# Reshaping an antibody against a SirA-like domain

A tryptophan sits on a helix, close to two glutamates and an aspartate, and is the only aromatic residue in the site considered here. It belongs to a SirA-like domain-containing protein from Natronococcus, and the binder is an antibody Fv.

Target sequence: MTETTEPDVTIDSRDATCPGPLMDLIGRVKTLEPGTVVELQTTERNSTTDVPEWLEEAGHDLLGIDERDDHWNIYVEVN

Starting Fv: VH: QVQLQQSGPELVRPGASVKISCKASGYIDTDDLMNWVKQRPGQGLEWIGWILPVIARTKYNEKFKGKATLTVDKSSSTAFMQLSSLTSEDSAVYFCATLTLNFESYWGQGTTVTVSS VL: DIVMTQAAFSNPVTLGTSASISCRSSKSFVDSDGEHRLYWYLQRPGQSPQLLIYRASNRASGVPDRFSGSGSGTDFALRISRVEAEDVGVYYCGQEYDGVLTFGTGTKLELK

Predicted complex (target, then binder):
């Protein structure tokens, strides 16, 4: 699921600290159509727990989390 | 119509604590942040912090860390702010508000806190 | 860290004419989709603040089209094209970055 996922939208939040990456995702998802695949890029470890928790409450799907050398890519499907 | 109703005015002594409530009626998107804002008499707006009710995540203005504590009771659609170790500098009107993440913004009527000896 | 600067008073205006209120940020921010998270609020006397503009130039729901926002980088403006008596109050800009909201110092709109 991870490195071969081709996102429709990439959100680069690598310069943001908690909860900036989650807030960037929340704001962007409200403008996206169901079925959109989002790649969220973050250097905040807390995003790897807060984002999945938010997705579950909001009813979106977590597709996967890919750990790179210096950041995480979190993949989301909008419902 | 969405409405944020805050608890009534508080008159307290220095060193005490106070807890202000902000109850939502009508529909509010639980994905929105609930912000708290301070306004001293004749002064501008000062952001205290927010809480994201769905996961109870908080963010504070550094000036208010240790002063303000934000909580939420989702079952009653009520947000709370506790202010501790009150001094005269805490005398102000405090607002709850949905800001920034929603294309609509709703503000409570404000709660006046007066700290006097 | 971030300072949002506004003049304390606008130039006085006559009803029905235009007013412009400026806001300067000490730093320029854009979010990951290239938008400024810059907001304008109006606080009428004795009332709670009301959102007028979000993302620098978008009017909030129910806000008349005589209000418009513009600017980018560190310089932003709110324009009111046909000032009415109900527009009297204090106007605040605000900038959100990394979850932190910073308000400007406020500009009081004065009528002649």
């Amino acid at each position: 699921m991870t490195e071969t996922t081709e996102p429709d939208v990439t959100i680069d939040s690598r310069d943001a600290t908690c909860p900036g990456p989650l807030m960037d995702l929340i704001g962007r998802v409200k403008t996206l159509e169901p079925g959109t695949v989002v790649e969220l890029q973050t250097t905040e470890r807390n995003s790897t727990t807060d984002v999945p928790e938010w997705l579950e409450e909001a009813g979106h799907d977590l597709l996967g989390i890919d750990e790179r050398d210096d950041h995480w890519n979190i993949y989301v499907e909008v419902n | 119509q969405v409405q944020l109703q805050q608890s009534g005015p508080e008159l307290v002594r220095p060193g005490a604590s106070v807890k202000i409530s902000c109850k939502a009626s009508g529909y509010i998107d639980t994905d929105d942040l609930m912000n708290w804002v301070k306004q001293r008499p004749g002064q501008g707006l000062e952001w205290i912090g927010w809480i994201l009710p769905v996961i109870a995540r908080t963010k504070y203005n550094e000036k208010f860390k240790g002063k303000a504590t934000l909580t939420v009771d989702k079952s009653s659609s009520t947000a709370f702010m506790q202010l501790s170790s009150l001094t005269s500098e805490d005398s102000a009107v405090y607002f709850c508000a949905t800001l920034t993440l929603n294309f609509e913004s709703y503000w409570g009527q404000g709660t006046t806190v007066t700290v006097s000896s | 860290d971030i300072v949002m600067t506004q003049a304390a008073f606008s130039n006085p205006v006559t009803l029905g004419t235009s007013a412009s209120i400026s806001c300067r940020s000490s730093k320029s921010f854009v979010d990951s989709d290239g938008e400024h998270r810059l907001y304008w609020y109006l606080q009428r006397p004795g009332q709670s603040p009301q959102l007028l503009i979000y993302r620098a130039s978008n009017r909030a729901s129910g806000v008349p089209d005589r209000f418009s926002g513009s600017g980018s980088g560190t310089d932003f403006a709110l324009r009111i094209s046909r000032v009415e008596a109900e527009d009297v109050g204090v106007y605040y800009c605000g900038q959100e970055y990394d979850g932190v909201l910073t308000f400007g110092t406020g500009t009081k709109l004065e009528l002649k």

All structures and outcomes here come from comparing computed models, and none is measured. Binder residues are marked HC (heavy chain) or LC (light chain) and numbered sequentially along each chain; unmarked residues are the target's. Each design is built on the parent sequence, meaning the best so far, and compared with it.

## 1. HC F103M + LC D98F

In the model, these swaps seem not to matter for binding. LC Asp98 hydrogen-bonds to the side chain and backbone of target Thr17, whereas phenylalanine keeps only the contact with Ala16. HC Phe103 merely grazes Thr31, so little is at stake there. The parent sequence stays.

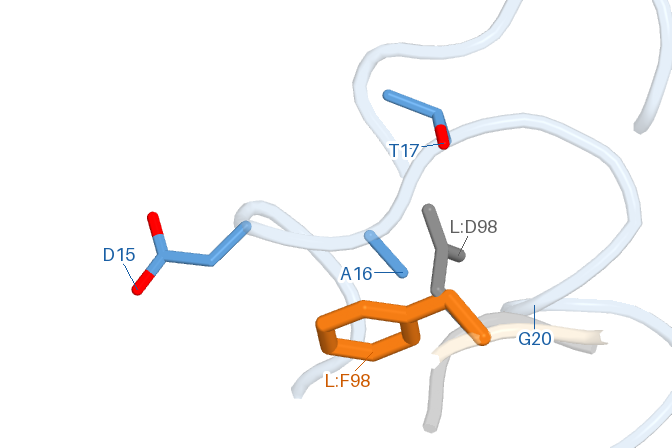
LC D98F near target Ala16 and Thr17, with the old side chain gray, the new one orange and target residues blue. In every panel, a dashed line is a polar contact in that particular model; the discussion ignores those that don't recur across predictions.

## 2. HC L33F + HC I55Y

According to the prediction, this variant binds far worse than the parent sequence. HC Leu33 normally rests on Met23 and HC Ile55 on Glu53. The two rings may be too bulky, but the variant cannot be placed reliably, so there are no new contacts to test that idea.

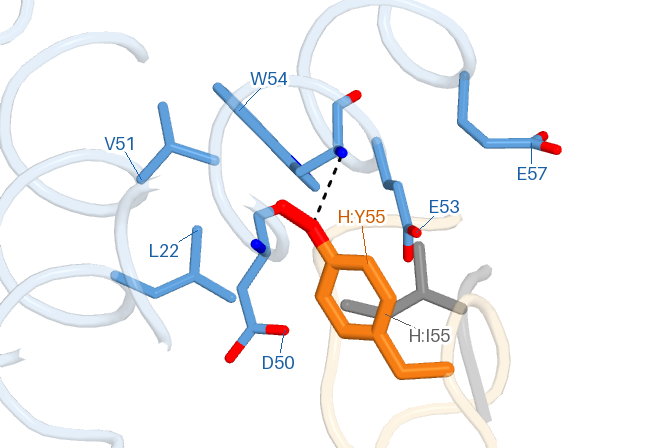
HC I55Y beside target Leu22, Asp50, Glu53 and Trp54.

## 3. LC D33W + LC D98L

For binding, this pair is predicted to be inconsequential, and it is dropped. LC Trp33 lies against Arg28 as the aspartate does. LC Leu98 keeps Ala16 but gives up the Thr17 hydrogen bonds, which again look dispensable.

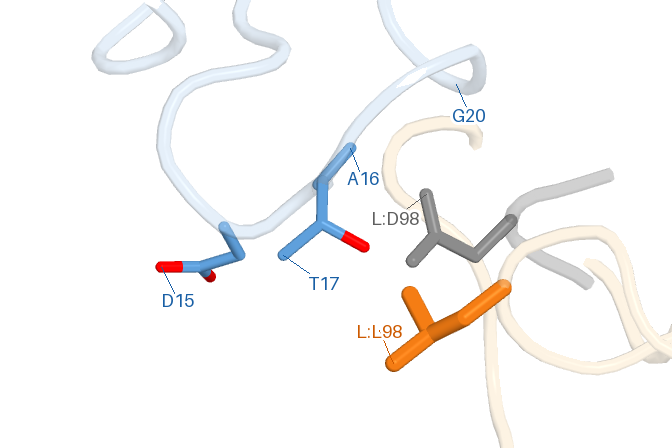
LC D98L near target Ala16 and Thr17.

## 4. HC K59R + LC S32H + LC Y97A

These swaps seem to leave predicted binding about where it is. HC Arg59 turns a glancing contact into a hydrogen bond with the Cys18 backbone, and LC His32 bonds to Asp24 where serine touches Ile11. LC Ala97 loses only a faint contact with Asp15. Losses elsewhere, including HC Trp50 against Met23, may offset the gains. None of the swaps is kept.

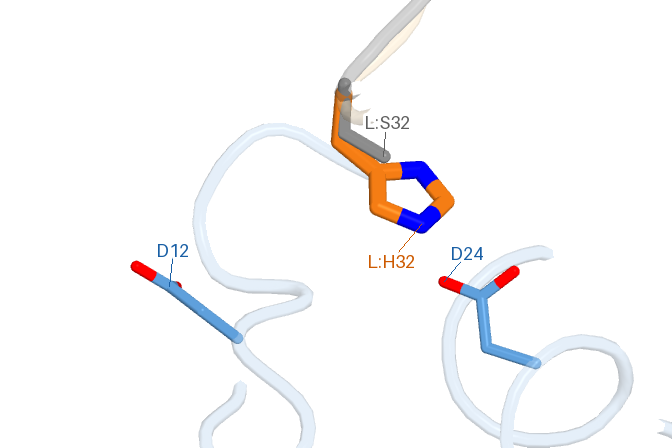
LC S32H near target Asp12 and Asp24, with the old binder laid onto the new pose.

## 5. LC S32F

The prediction has this variant binding better than the parent sequence. Serine reaches only Ile11, while phenylalanine also covers Asp24 and Arg28. Charged side chains have carbon stems on which a ring can lie, and that broader packing probably explains the gain. Nearby, LC Asp33 lets go of Arg28. LC Phe32 is carried forward.

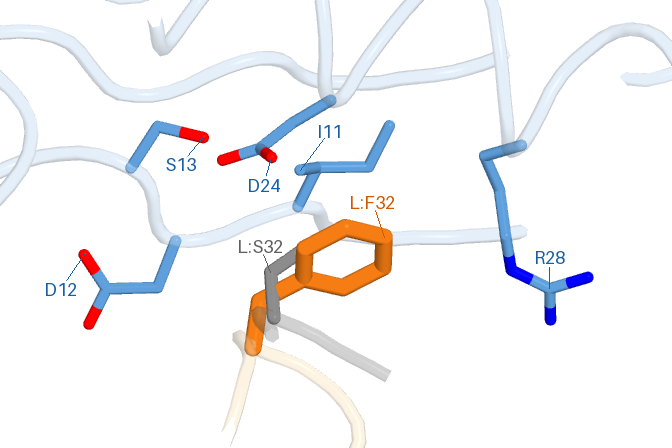
LC S32F among target Ile11, Asp24 and Arg28.

## 6. HC D31S

For predicted binding, this swap is about neutral and is not kept. HC Asp31 sits against Ile26 and Trp54 and forms a salt bridge with Lys30; serine offers just a hydrogen bond to Lys30. The HC Asp32 bridge to Lys30 also goes, but new contacts from HC Thr30 to Trp54 and Ala58 may compensate.

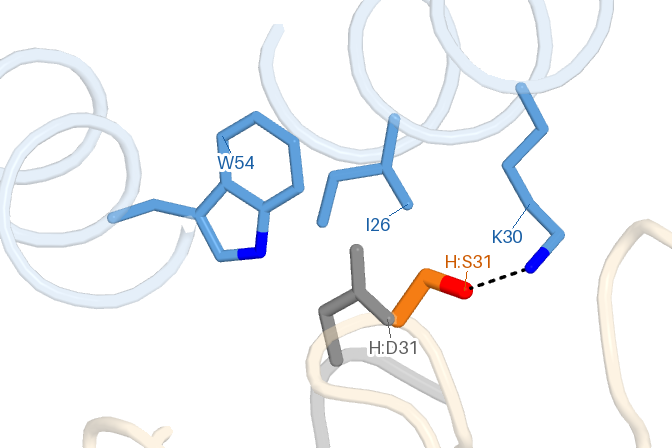
HC D31S beside target Ile26, Lys30 and Trp54.

## 7. LC D98N + LC G99Y

In the model, this pair seems to help binding, and both swaps enter the parent sequence. LC Gly99 has no stable contact, but tyrosine lies across Gly20, Met23 and Asp24 and hydrogen-bonds to the backbone and side chain of Asp24. LC Asn98 retains a hydrogen bond to Thr17 while losing the one to its backbone. Tyrosine's ring and hydroxyl plausibly suit this half-greasy, half-polar patch, although its share of the gain is not isolated.

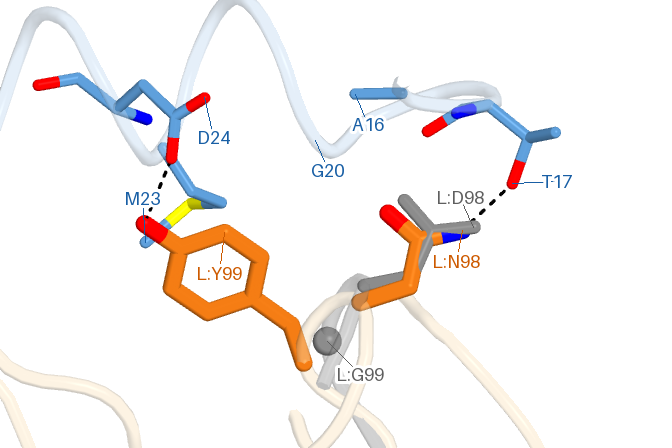
LC D98N + LC G99Y against target Thr17, Gly20, Met23 and Asp24.

## 8. HC I28T

According to the prediction, this variant binds much like the parent sequence, which stays. Neither side chain makes a lasting contact with the target, so the added polarity presumably goes unnoticed.

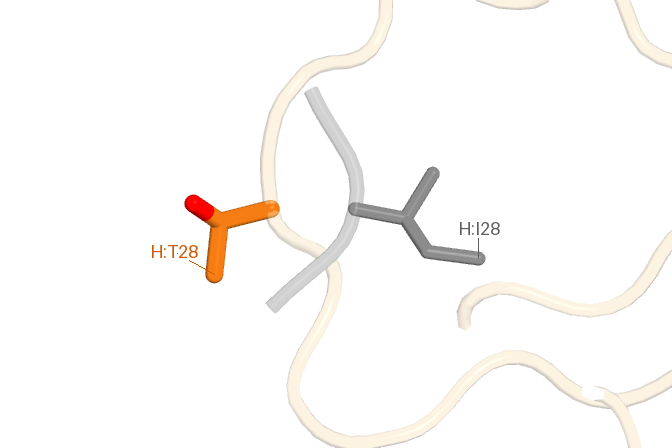
HC I28T, with no target residue close enough to draw.

## 9. HC D31S + HC I55F + LC N98R

For binding, this combination is predicted to be harmful. HC Ser31 keeps Ile26 and Trp54 but loses Lys30, and LC Arg98 trades the Thr17 hydrogen bond for a salt bridge with Asp15. HC Phe55 reaches Leu22 and Asp50 but leaves Trp54, as does HC Val54. With HC Trp50 also coming off Met23, disturbed packing may outweigh the new charge pair.

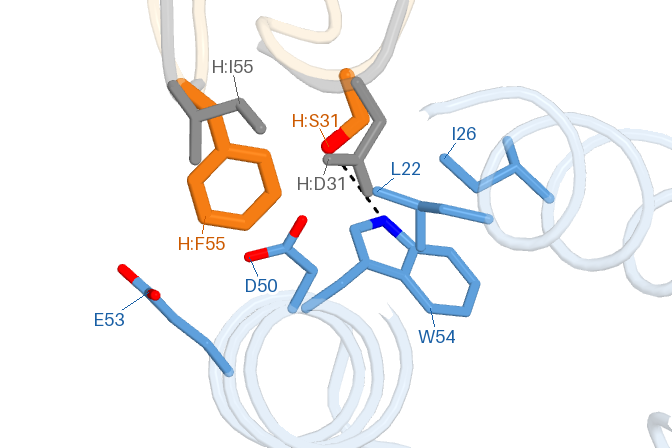
HC I55F + HC D31S near target Leu22, Ile26 and Trp54, with the old binder laid onto the new pose.

## 10. HC D29E + HC I55T + LC Y99N

These swaps seem to hurt predicted binding badly. LC Asn99 holds only Met23, losing the tyrosine's contacts with Gly20 and Asp24. HC Glu29 fails to keep the salt bridge with Lys30 despite its unchanged charge, and HC Thr55 touches Asp50 in place of Glu53 and Trp54. Any of these losses could contribute.

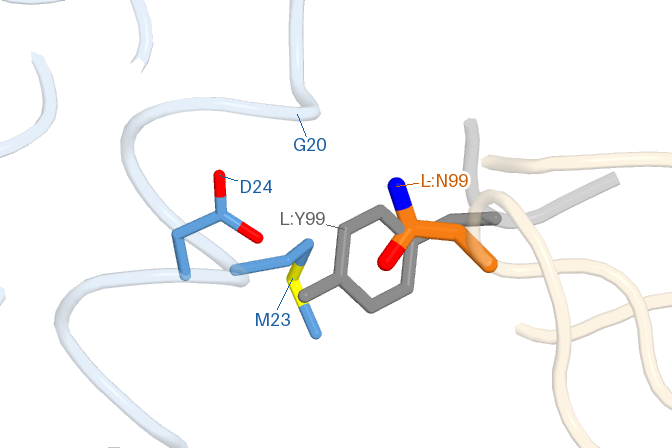
LC Y99N beside target Gly20, Met23 and Asp24.

## 11. HC D31N + HC I55L + HC R57L

This variant is predicted to bind better than the parent sequence and replaces it. HC Asn31 stays hydrogen-bonded to Trp54 but releases Ile26 and Lys30, while HC Leu55 covers Glu53 and Trp54 just as isoleucine does. HC Leu57 exchanges a salt bridge with Asp50 for nonpolar contact with Pro19. Exposed salt bridges compete with water and may be cheap to lose, but no single swap can take the credit.

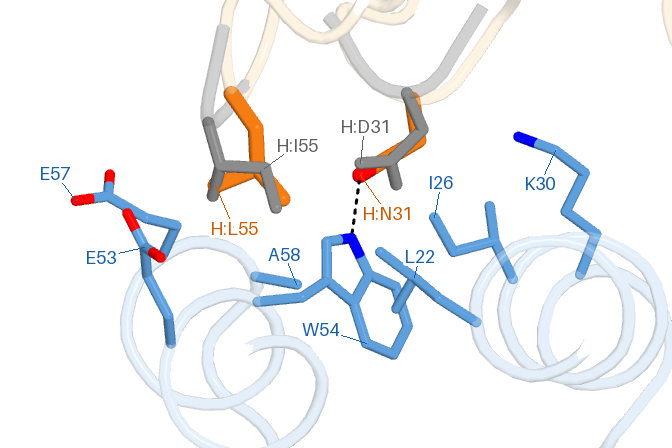
HC I55L + HC D31N around target Ile26, Lys30, Glu53 and Trp54.

## 12. HC L33I + HC L55D

For modelled binding, this pair is harmful. HC Ile33, branched closer to the backbone than leucine, hardly reaches Met23. HC Asp55 leaves Glu53 and Trp54 and only brushes Leu22. A short carboxylate is probably a poor match for this acidic helix.

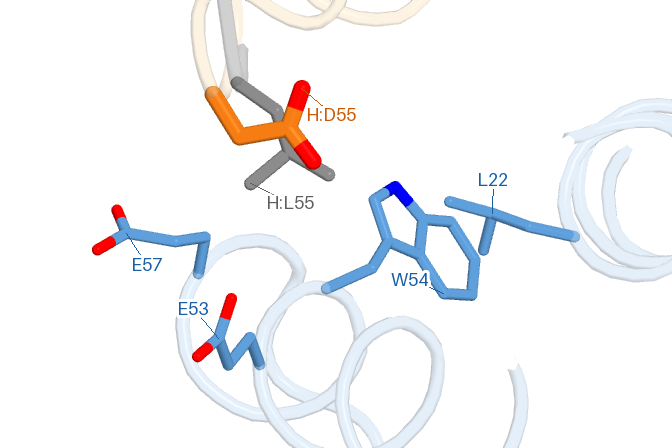
HC L55D near target Leu22, Glu53, Trp54 and Glu57.

## 13. LC F32S + LC Y99G

In the model, restoring these starting residues seems to hurt binding severely. LC Ser32 touches Ile11 and Asp12 but not Asp24 or Arg28, and LC Gly99 replaces the tyrosine's packing and hydrogen bonds with a faint contact to Met23. The rings evidently matter as a pair, and LC Asn98 does not make up for them.

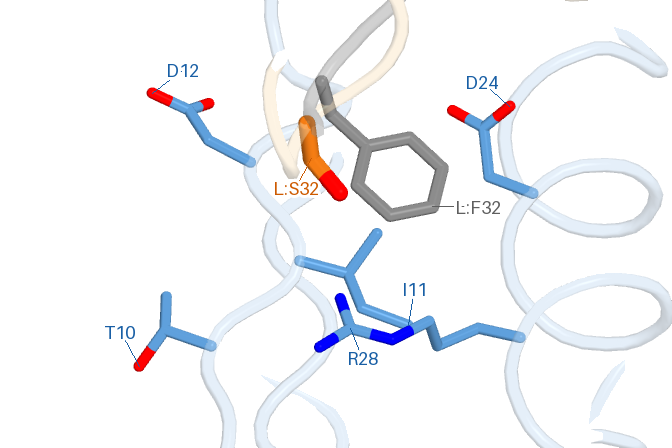
LC F32S among target Ile11, Asp12, Asp24 and Arg28.

## 14. HC D29L

According to the prediction, this variant binds worse than the parent sequence. HC Asp29 forms a salt bridge with Lys30, whereas leucine finds no steady partner. Trp54 also loses its hydrogen bond with HC Asn31 and its contact with HC Leu55, so the aspartate may help seat the heavy chain.

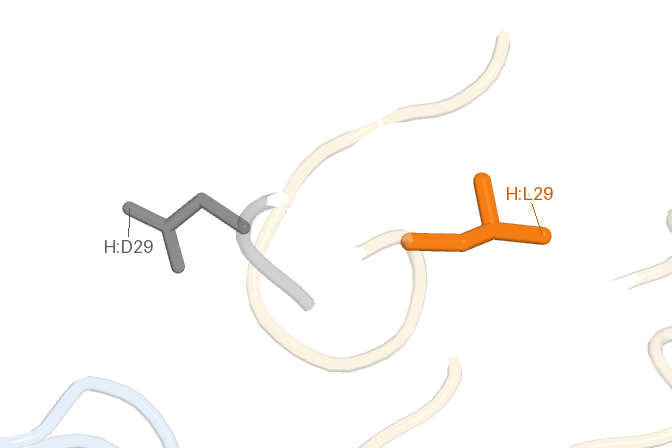
HC D29L, with the old binder laid onto the new pose and no target residue close enough to draw.

## 15. HC V54H + HC L101F

For binding, these swaps are predicted to be very harmful. HC His54 gains a hydrogen bond to Glu57 but loses valine's contact with Trp54. HC Phe101 presses against Met23, Ile26, Gly27 and Lys30, where leucine only skims Gly27. The added contacts do not explain the drop; crowding by the ring or the loss at Trp54 might.

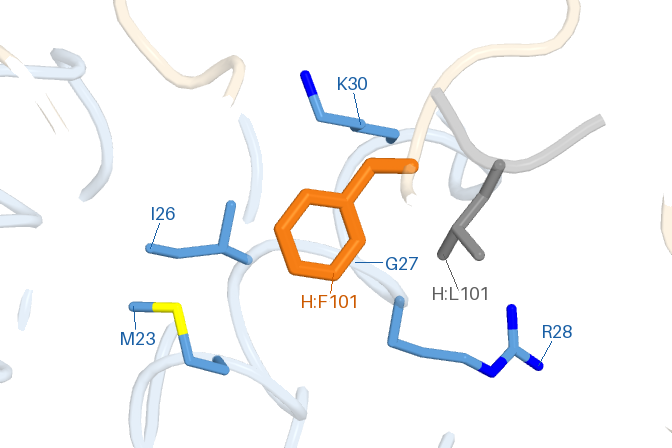
HC L101F against target Met23, Ile26, Gly27 and Lys30.

## 16. HC N31D + HC L99R

This pair seems to help predicted binding, and both swaps are kept. HC Asp31 preserves the packing and hydrogen bond with Trp54 and regains Ile26, which HC Leu101 now touches too. Neither leucine nor arginine at HC 99 holds on to the target, so any effect there is presumably indirect. The gain comes even though HC Asp32 loses its bridge to Lys30 and HC Leu57 leaves Pro19.

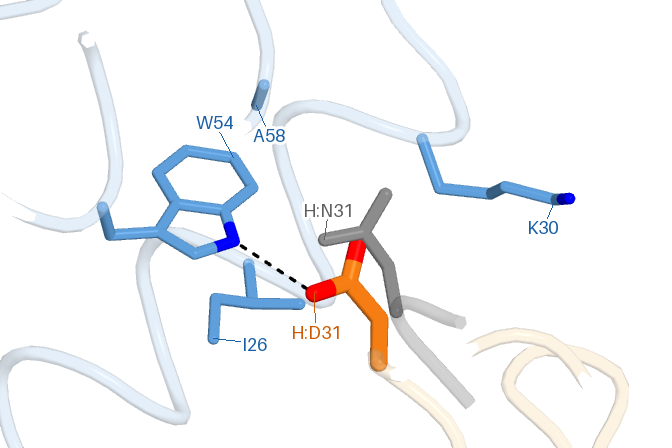
HC N31D beside target Ile26, Lys30 and Trp54.

## 17. HC L33Q + HC L55E

The prediction has this variant binding far worse than the parent sequence. HC Gln33 still touches Met23, though with a polar side chain. HC Glu55 keeps Trp54 and hydrogen-bonds to its backbone, but puts negative charge beside Asp50 and Glu53, where leucine simply packs. Repulsion is a likely contributor.

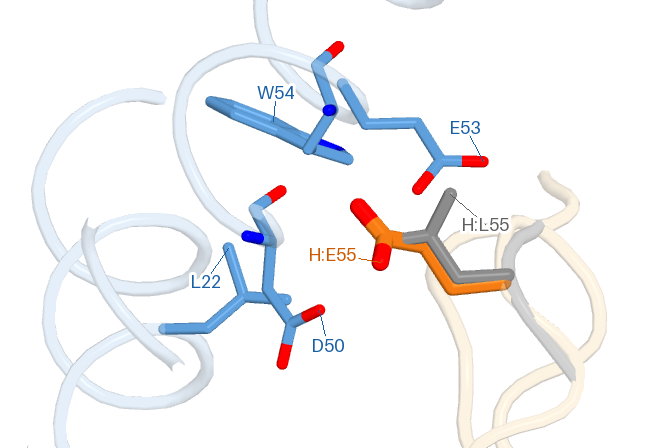
HC L55E near target Asp50, Glu53 and Trp54.

## What this target wants

Design 16 is the best overall and is predicted to bind far better than the start, with a confidently modelled interface. It carries HC I55L + HC R57L + HC L99R + LC S32F + LC D98N + LC G99Y.

Final Fv: VH: QVQLQQSGPELVRPGASVKISCKASGYIDTDDLMNWVKQRPGQGLEWIGWILPVLALTKYNEKFKGKATLTVDKSSSTAFMQLSSLTSEDSAVYFCATRTLNFESYWGQGTTVTVSS VL: DIVMTQAAFSNPVTLGTSASISCRSSKSFVDFDGEHRLYWYLQRPGQSPQLLIYRASNRASGVPDRFSGSGSGTDFALRISRVEAEDVGVYYCGQEYNYVLTFGTGTKLELK

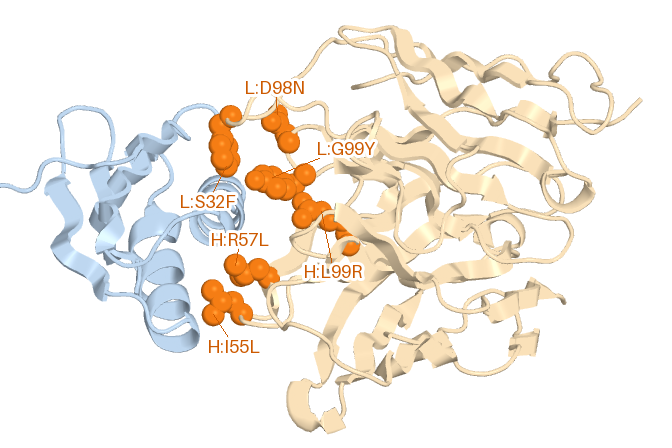
The final complex, with the target pale blue, the binder pale orange and side chains that differ from the start as orange spheres.

On the light chain, the predictions favor two aromatics around target Asp24: LC Phe32 reaching across to Arg28, and LC Tyr99 covering Gly20 and Met23 while hydrogen-bonding to Asp24. LC 98 appears fairly tolerant.

On the heavy chain, they favor medium-sized aliphatic residues. HC Leu33 and HC Leu52 join HC Trp50 on Met23, HC Val54 and HC Leu55 lie on Trp54, and HC Leu101 meets Ile26. HC 31 suits a small polar residue that can hydrogen-bond to Trp54. Aspartate is preferred at HC 29, although its Lys30 bridge is not among the final model's main contacts.

The predictions disfavor shrinking the two light-chain rings, putting acids at HC 55 beside Asp50 and Glu53, and introducing rings at HC 33, 54, 55 or 101. These warnings come from combined swaps, so the blame at each position remains uncertain.